# Side chains at a minibinder interface

The target is a SnoaL-like domain-containing protein.

Target sequence: MTAESDLPSRADVGALLDRYLLDLDAGSLDEAWARSLFTEDAVVEFPVGRHEGVPGLAAFHRTALAKFARTQHLNSPAAVDLYGDRARLRANLVSTQVLPGGSLFTTGTRAEGLASRTAHGWRLRRLSFHLIWSTGSPHPA

Starting binder sequence: SNYIEDSNLPFDERDRVLRKYGRELKREVDNGDSDAAIEDIARRTEAAGVSRFWLYLYWYLVVAREP

Computed backbone of the complex, before any changes:
């Protein structure tokens, strides 16, 4: 059980992941988007790709997402551990990708992240995903 | 059918394996090669500790864009 003063910070940190995932599915991913969620030196790491820093981060995501007709990313509430102006978050994630042609594949992953409090609020400094399971073929027929 | 995949490889080692076999897969696909050649690449990827799921995803997302 954490101190009462920690509840707003935990909610703000958890919301970073919530917004990130919703924005992947429906948002306009541009440099302003990346700066609103990430620190300048952030690292995002998927099993099949990694990007360092805010410059190019939105394009990194857009390039991968453009290969899918649609995506849906669903996360659990994040477990958040606070350490002053730093935080660690963990959440379960299930995502489904609709491929050109209409076939689907789904992954179950564990999302893990680090966040820092900045002058403009909390931002993700690191975000990584670990595969737990998958089903379907990850490419068009 | 559901699969549980757990890889202990560090990112850099997984990335190296995927780059190698993803490029091999691209060459075989571009040349119109047989299912047997593609299956061999997948088996070699698995022998190196990386799921063929990641091989095919890597090929689709990353390697297909390379010259």
């Amino acid at each position: 059980m954490t101190a009462e003063s920690d509840l707003p910070s935990r909610a703000d940190v958890g919301a970073l992941l919530d917004r990130y995932l919703l924005d992947l599915d429906a948002g306009s991913l541009d440099e302003a988007w990346a700066r609103s969620l990430f620190t300048e030196d952030a690292v995002v790491e998927f099993p099949v790709g990694r990007h360092e820093g805010v410059p190019g981060l939105a394009a990194f995501h857009r390039t991968a997402l453009a290969k899918f007709a649609r995506t849906q990313h669903l996360n659990s509430p994040a477990a958040v551990d606070l350490y002053g102006d730093r935080a660690r978050l963990r959440a379960n994630l299930v995502s489904t990708q609709v491929l050109p042609g209409g076939s689907l594949f789904t992954t179950g992953t564990r999302a893990e992240g680090l966040a820092s409090r900045t002058a403009h609020g909390w931002r993700l400094r690191r975000l990584s995903f670990h595969l737990i399971w998958s089903t379907g073929s990850p490419h068009p027929a | 059918s559901n699969y549980i995949e757990d890889s202990n490889l560090p990112f850099d080692e997984r990335d190296r394996v995927l780059r190698k076999y993803g490029r091999e897969l691209k060459r075989e696909v571009d040349n119109g090669d047989s299912d047997a050649a593609i299956e061999d690449i997948a088996r070699r990827t698995e022998a190196a500790g990386v799921s063929r799921f990641w091989l095919y995803l890597y090929w689709y997302l990353v390697v297909a864009r390379e010259p």

All structures and binding outcomes here are computed predictions, and none comes from an assay.

## Helix 3 and the C-terminal loop

Problem: Is the binder variant Y58Q predicted to retain less affinity than the starting design?

Solution: Yes, far less. Y58 in helix 3 rests against target V48, whereas the variant has no reliable bound pose. Polar glutamine probably covers valine poorly. The start remains the reference, meaning the best design so far.

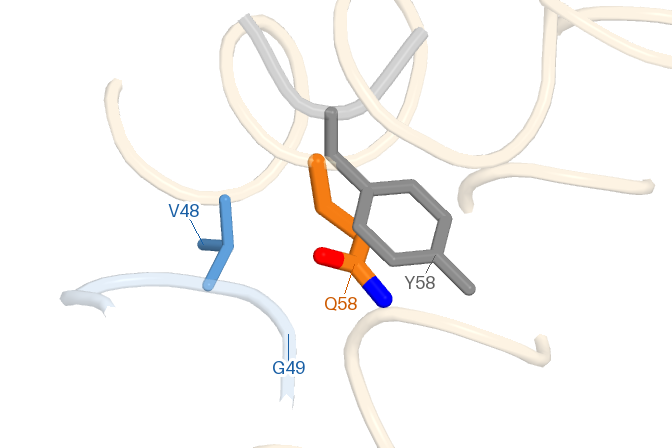
Y58Q beside target V48 and G49, with the old side chain gray, the new one orange and target residues blue. Here and below, any dashes link polar atoms that lie close in one sampled model; the text goes by what most predictions agree on, which may be fewer bonds.

Problem: How does Y56W, also in helix 3, affect the modelled bound state?

Solution: Its stability is about the same, so the reference stands. Y56 lies against target P138 and H139, while tryptophan finds no lasting partner and binder F11 and F53 lose some packing. The contacts do not explain this tolerance.

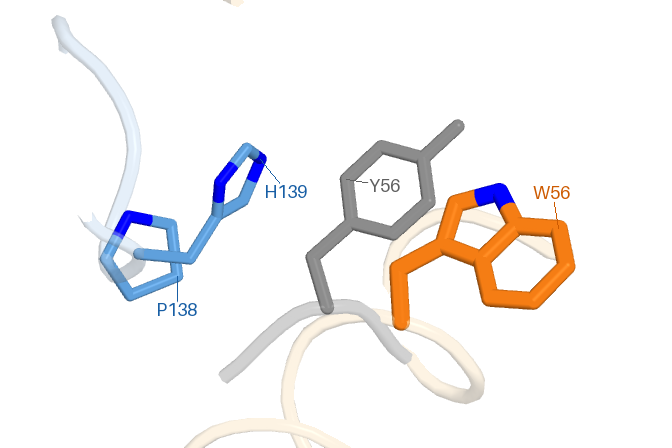
Y56W with target P138 and H139.

Problem: Should Y3G, R14L, Y60A and L61F together be expected to gain binding?

Solution: No, predicted binding falls sharply, and no convincing complex forms. In the reference, binder Y3 pairs with the backbone of target S134, R14 grazes target P47, and Y60 and L61 cover target K67 and F68. Removing the Y60 ring may be costly, but no mutation is isolated.

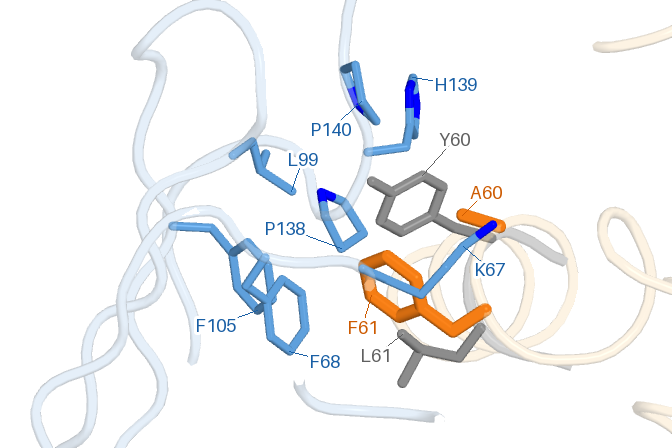
Y60A and L61F overlaid on the reference pose, near target K67, F68, L99 and H139.

Problem: Is the binder's predicted affinity improved by R65D?

Solution: It appears so. In the C-terminal loop, R65 only brushes target T63, whereas aspartate forms a salt bridge with target K67. A negative charge plausibly suits the neighbourhood of this lysine better. R65D is carried into the reference.

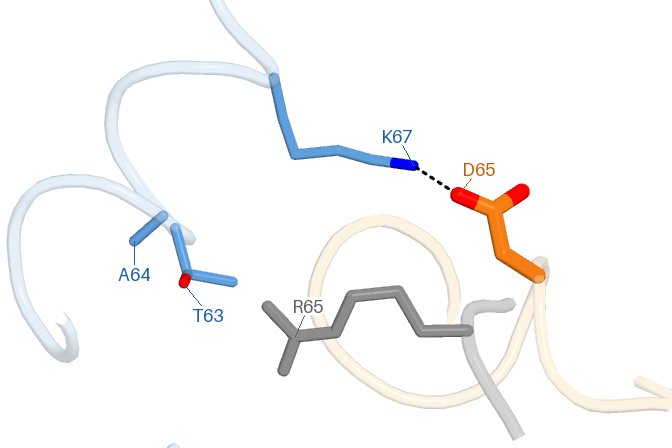
R65D with target T63, A64 and K67.

Problem: Could L57R boost the binder's computed affinity?

Solution: No, it likely reduces it greatly. L57 in helix 3 spans target V48 and P138, and the variant cannot be placed with confidence. This nonpolar site probably cannot accommodate a long, charged side chain.

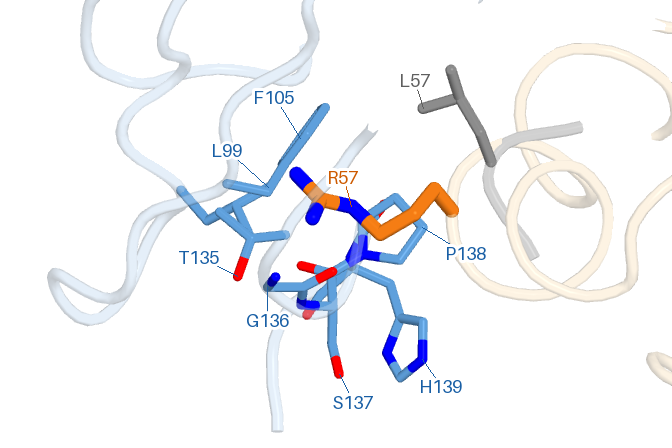
L57R overlaid on the reference pose, near target L99, F105, P138 and H139.

Problem: Does a variant combining S1L, D6M, Y56S and L61Y retain less predicted affinity than the reference?

Solution: Yes, much less, and its pose is uncertain. Binder S1 and D6 have little target contact to lose, but Y56 meets target P138 and H139, and L61 meets target K67 and F68. That makes the helix mutations the likelier causes, though unproven.

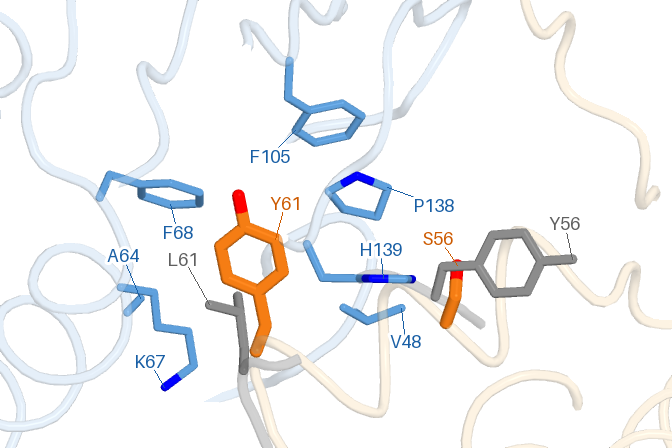
L61Y and Y56S with target K67, F68, P138 and H139.

Problem: How would you characterise the impact of L61H on the modelled bound state?

Solution: The bound state is destabilised. Histidine still touches target K67 and F68, as leucine does, but binder Y60 loses contact with F68. A flat, polar ring probably fits this patch less well than leucine.

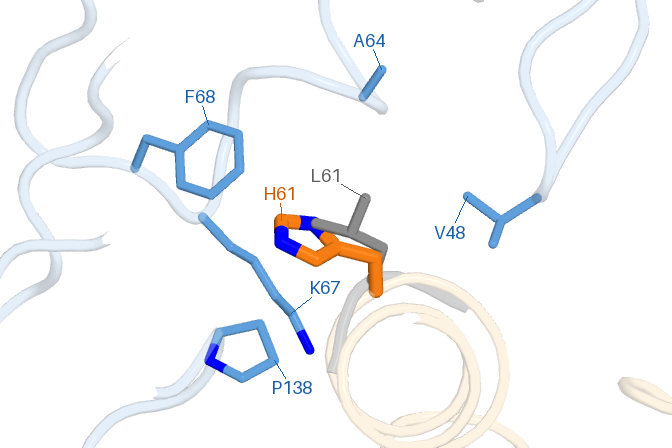
L61H with target A64, K67 and F68.

Problem: Should F53H be considered a gain-of-binding variant in the predictions?

Solution: No, it loses heavily. F53 in helix 3 nestles among target F105, T107, L131, S134 and P138, while histidine yields no dependable pose. This largely nonpolar pocket seems to need hydrophobicity more than a ring.

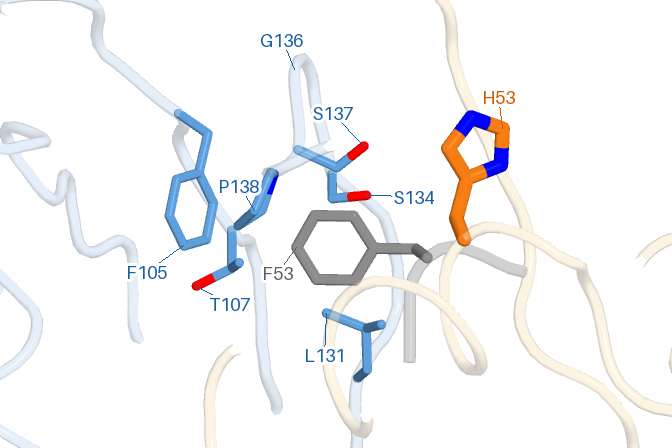
F53H with target F105, T107, L131, S134 and P138.

## The loop after strand 1 and the helical face

Problem: Does E5G improve the binder's predicted affinity?

Solution: It appears not; binding worsens. E5 only skims target I132 in this reference. Glycine gains a backbone hydrogen bond there, but among other shifts, binder W59 and Y60 lose contact with target H139. Added loop flexibility may outweigh the bond.

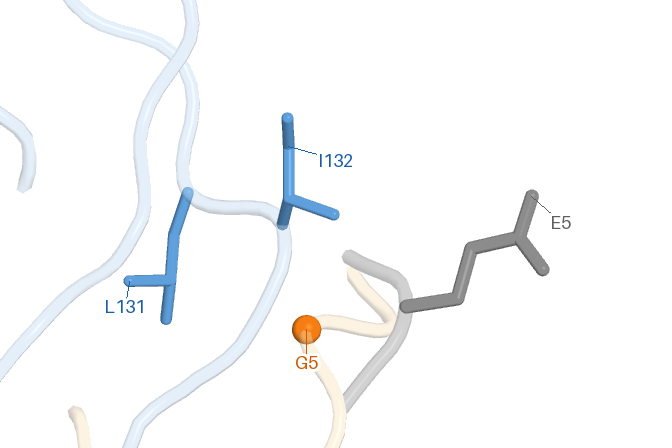
E5G with target L131 and I132.

Problem: Could F11R, L57S, W59Q and Y60F together strengthen modelled binding?

Solution: No, they likely weaken it severely, leaving no credible pose. Polar residues replace binder F11 (against target E45, G49 and R50), L57 (against target V48 and P138) and W59 (against target H139). Y60F removes a hydroxyl that bonds to the backbone of target K67. These effects cannot be separated.

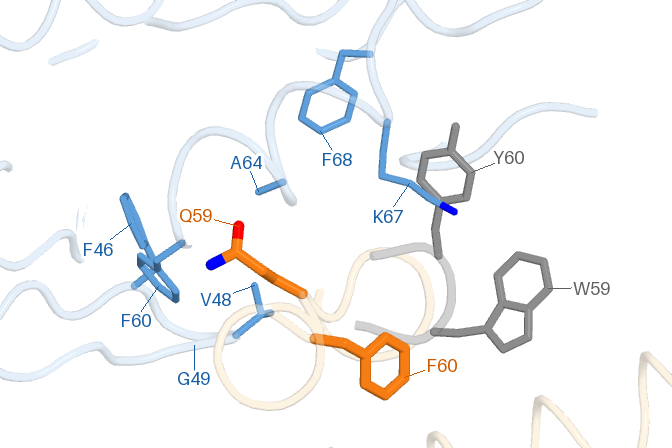
Y60F and W59Q overlaid on the reference pose, with target V48, F60, K67 and F68.

Problem: Is W54L expected to leave the binder with less affinity than the reference?

Solution: No, it is predicted to hold far more. Both residues reach from helix 3 to target P47, V48 and L131, so the contacts alone do not explain the gain. The smaller leucine may let the helix seat more comfortably. W54L joins the reference.

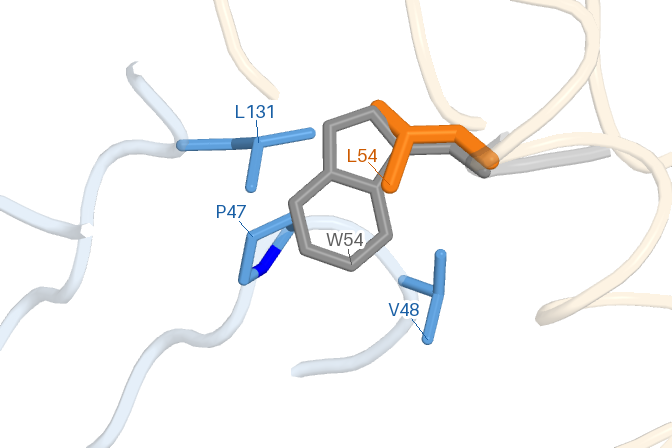
W54L with target P47, V48 and L131.

Problem: What do G22A, F53L, W59Y and V62Y together do to the computed bound state?

Solution: They stabilise it, and all are carried forward. V62 hardly reaches target V48, whereas tyrosine hydrogen-bonds to its backbone and covers target V48, G49 and T63. Binder L53 keeps only target F105 and P138, Y59 lets go of target H139, and position 22 stays off the interface. Elsewhere, binder S1 gains a backbone bond to target G136. Y62 is a plausible contributor, but this variant cannot assign credit.

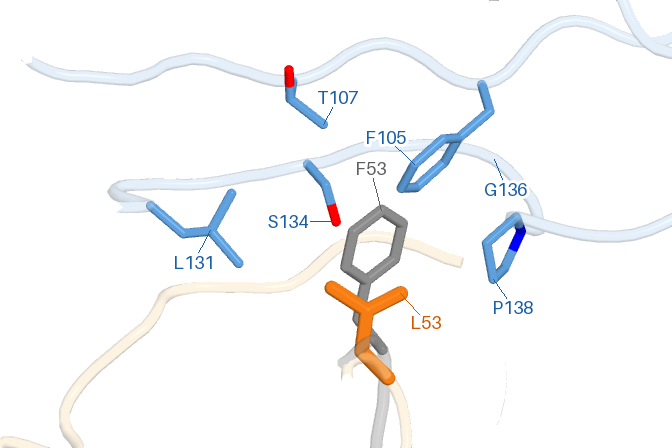
F53L with target F105, T107, L131 and P138.

Problem: Does Y62Q count as a predicted gain of binding?

Solution: No, it is a large loss. Tyrosine supplies both packing and a hydrogen bond around target V48, and the glutamine variant has no well-defined pose. Since glutamine can also donate hydrogen bonds, the ring's reach and surface probably matter in this reference.

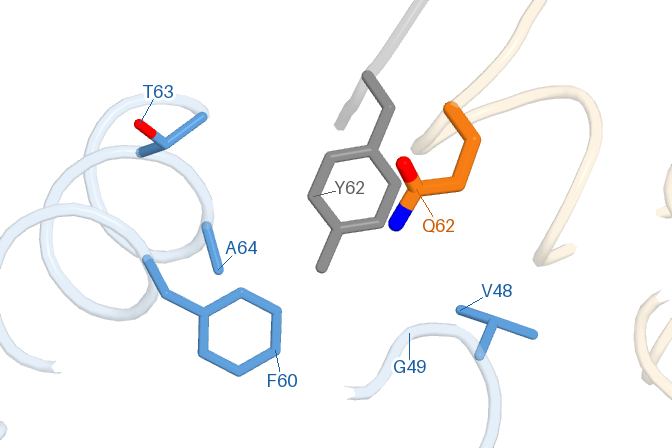
Y62Q with target V48, G49 and T63.

## Helix 1, strand 1 and the flanks of helix 3

Problem: Is modelled binding improved by R14I?

Solution: Apparently not; it weakens. R14 in helix 1 now hydrogen-bonds to the backbone of target P47, which isoleucine merely grazes. Binder F11 also shifts from target G49 and R50 towards F46, S128 and F129. The arginine may help position the helix.

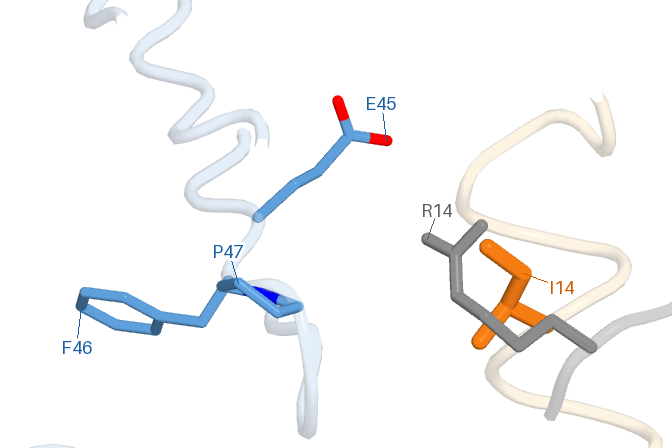
R14I with target E45, F46 and P47.

Problem: Could I4S, E5F, N8G and A47R together raise predicted affinity?

Solution: No, they likely lower it. Binder E5 here touches target L131 and pairs with the backbone of I132, while phenylalanine does neither. Binder position 4 stays marginal, and 8 and 47 stay out of contact. Hydrogen bonds from binder S1, N2 and Y3 also vanish, suggesting a loosened strand, though no single mutation can be blamed.

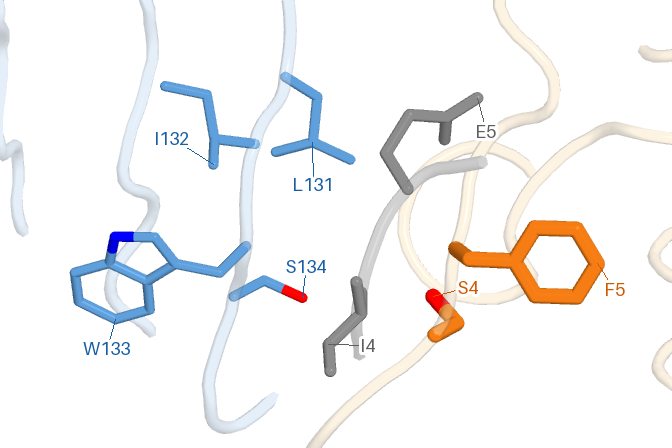
I4S and E5F with target L131, I132, W133 and S134.

Problem: Does Y56L retain less computed affinity than the reference?

Solution: Yes, it retains less. Leucine keeps tyrosine's contact with target H139, but binder Y62 loses its bond to target V48 and its packing against G49. Given the earlier tolerance of tryptophan, an aromatic residue here may help seat helix 3.

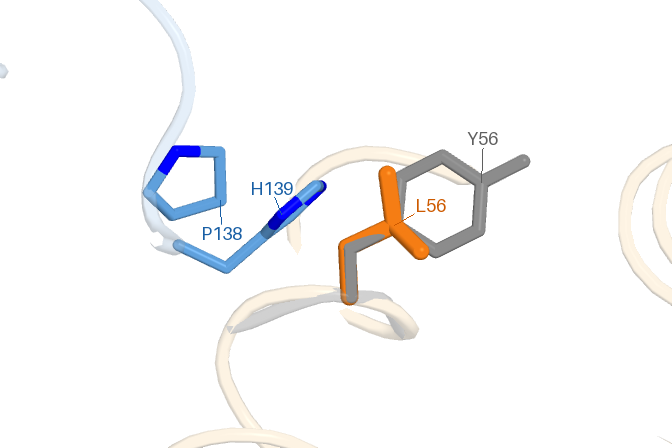
Y56L with target P138 and H139.

Problem: How do I4L, F11R, R14F and L54F together affect the predicted bound state?

Solution: They strongly destabilise it. Binder L4 gains a backbone bond to target I132, R11 forms a salt bridge with target E45, and F54 adds contact with target P47 and L131. However, the hydrogen bonds of binder S1, N2, Y3 and R14 disappear. The gains apparently cannot repay these losses, and each mutation's share is unknown.

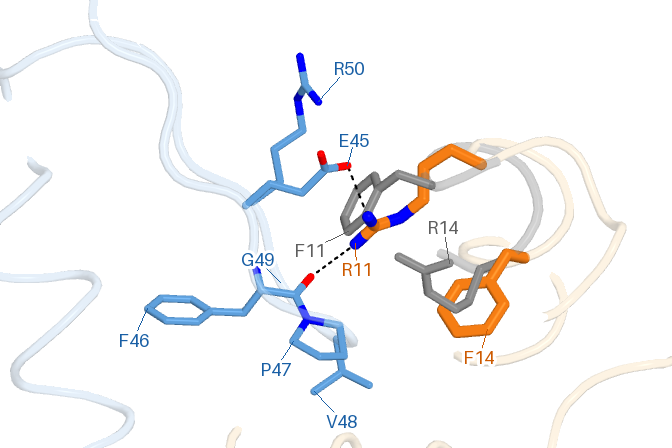
F11R and R14F with target E45, F46, P47 and R50.

## The whole interface

The best design carries G22A, F53L, W54L, W59Y, V62Y and R65D, and is predicted to bind far better than the start.

Final binder sequence: SNYIEDSNLPFDERDRVLRKYARELKREVDNGDSDAAIEDIARRTEAAGVSRLLLYLYYYLYVADEP

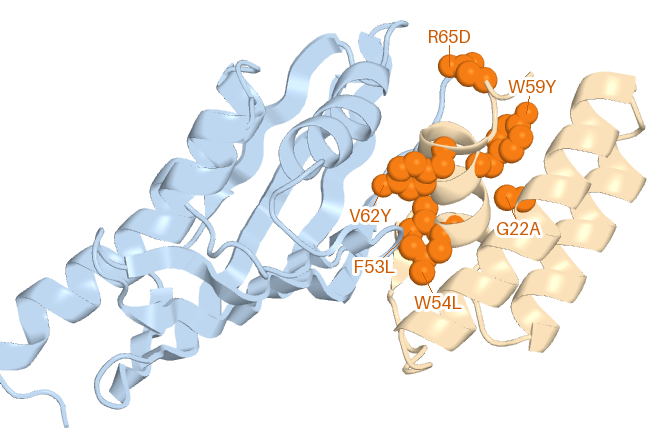
The final complex, with the target pale blue, the binder pale orange and side chains that differ from the start as orange spheres.

The predictions favor a hydrophobic face on binder helix 3. Leucines at 53, 54, 57 and 61 cover target V48, F68, F105 and P138. Binder tyrosines at 58 and 62 meet target V48, another at 60 engages target K67 and its surroundings, and an aromatic residue suits binder position 56.

Around that core, they favor an acidic binder residue at 65 for target K67, arginine at 14 for the backbone of target P47, and an N-terminal strand paired with target I132 to G136. The best design also sets binder F11 and D12 against target R50, though neither is tested alone.

They disfavor polar or charged replacements at binder positions 53, 57, 58 and 61, glutamine at 62, bulky tryptophan at 54, glycine at 5, and new contacts that come at the expense of the strand pairing.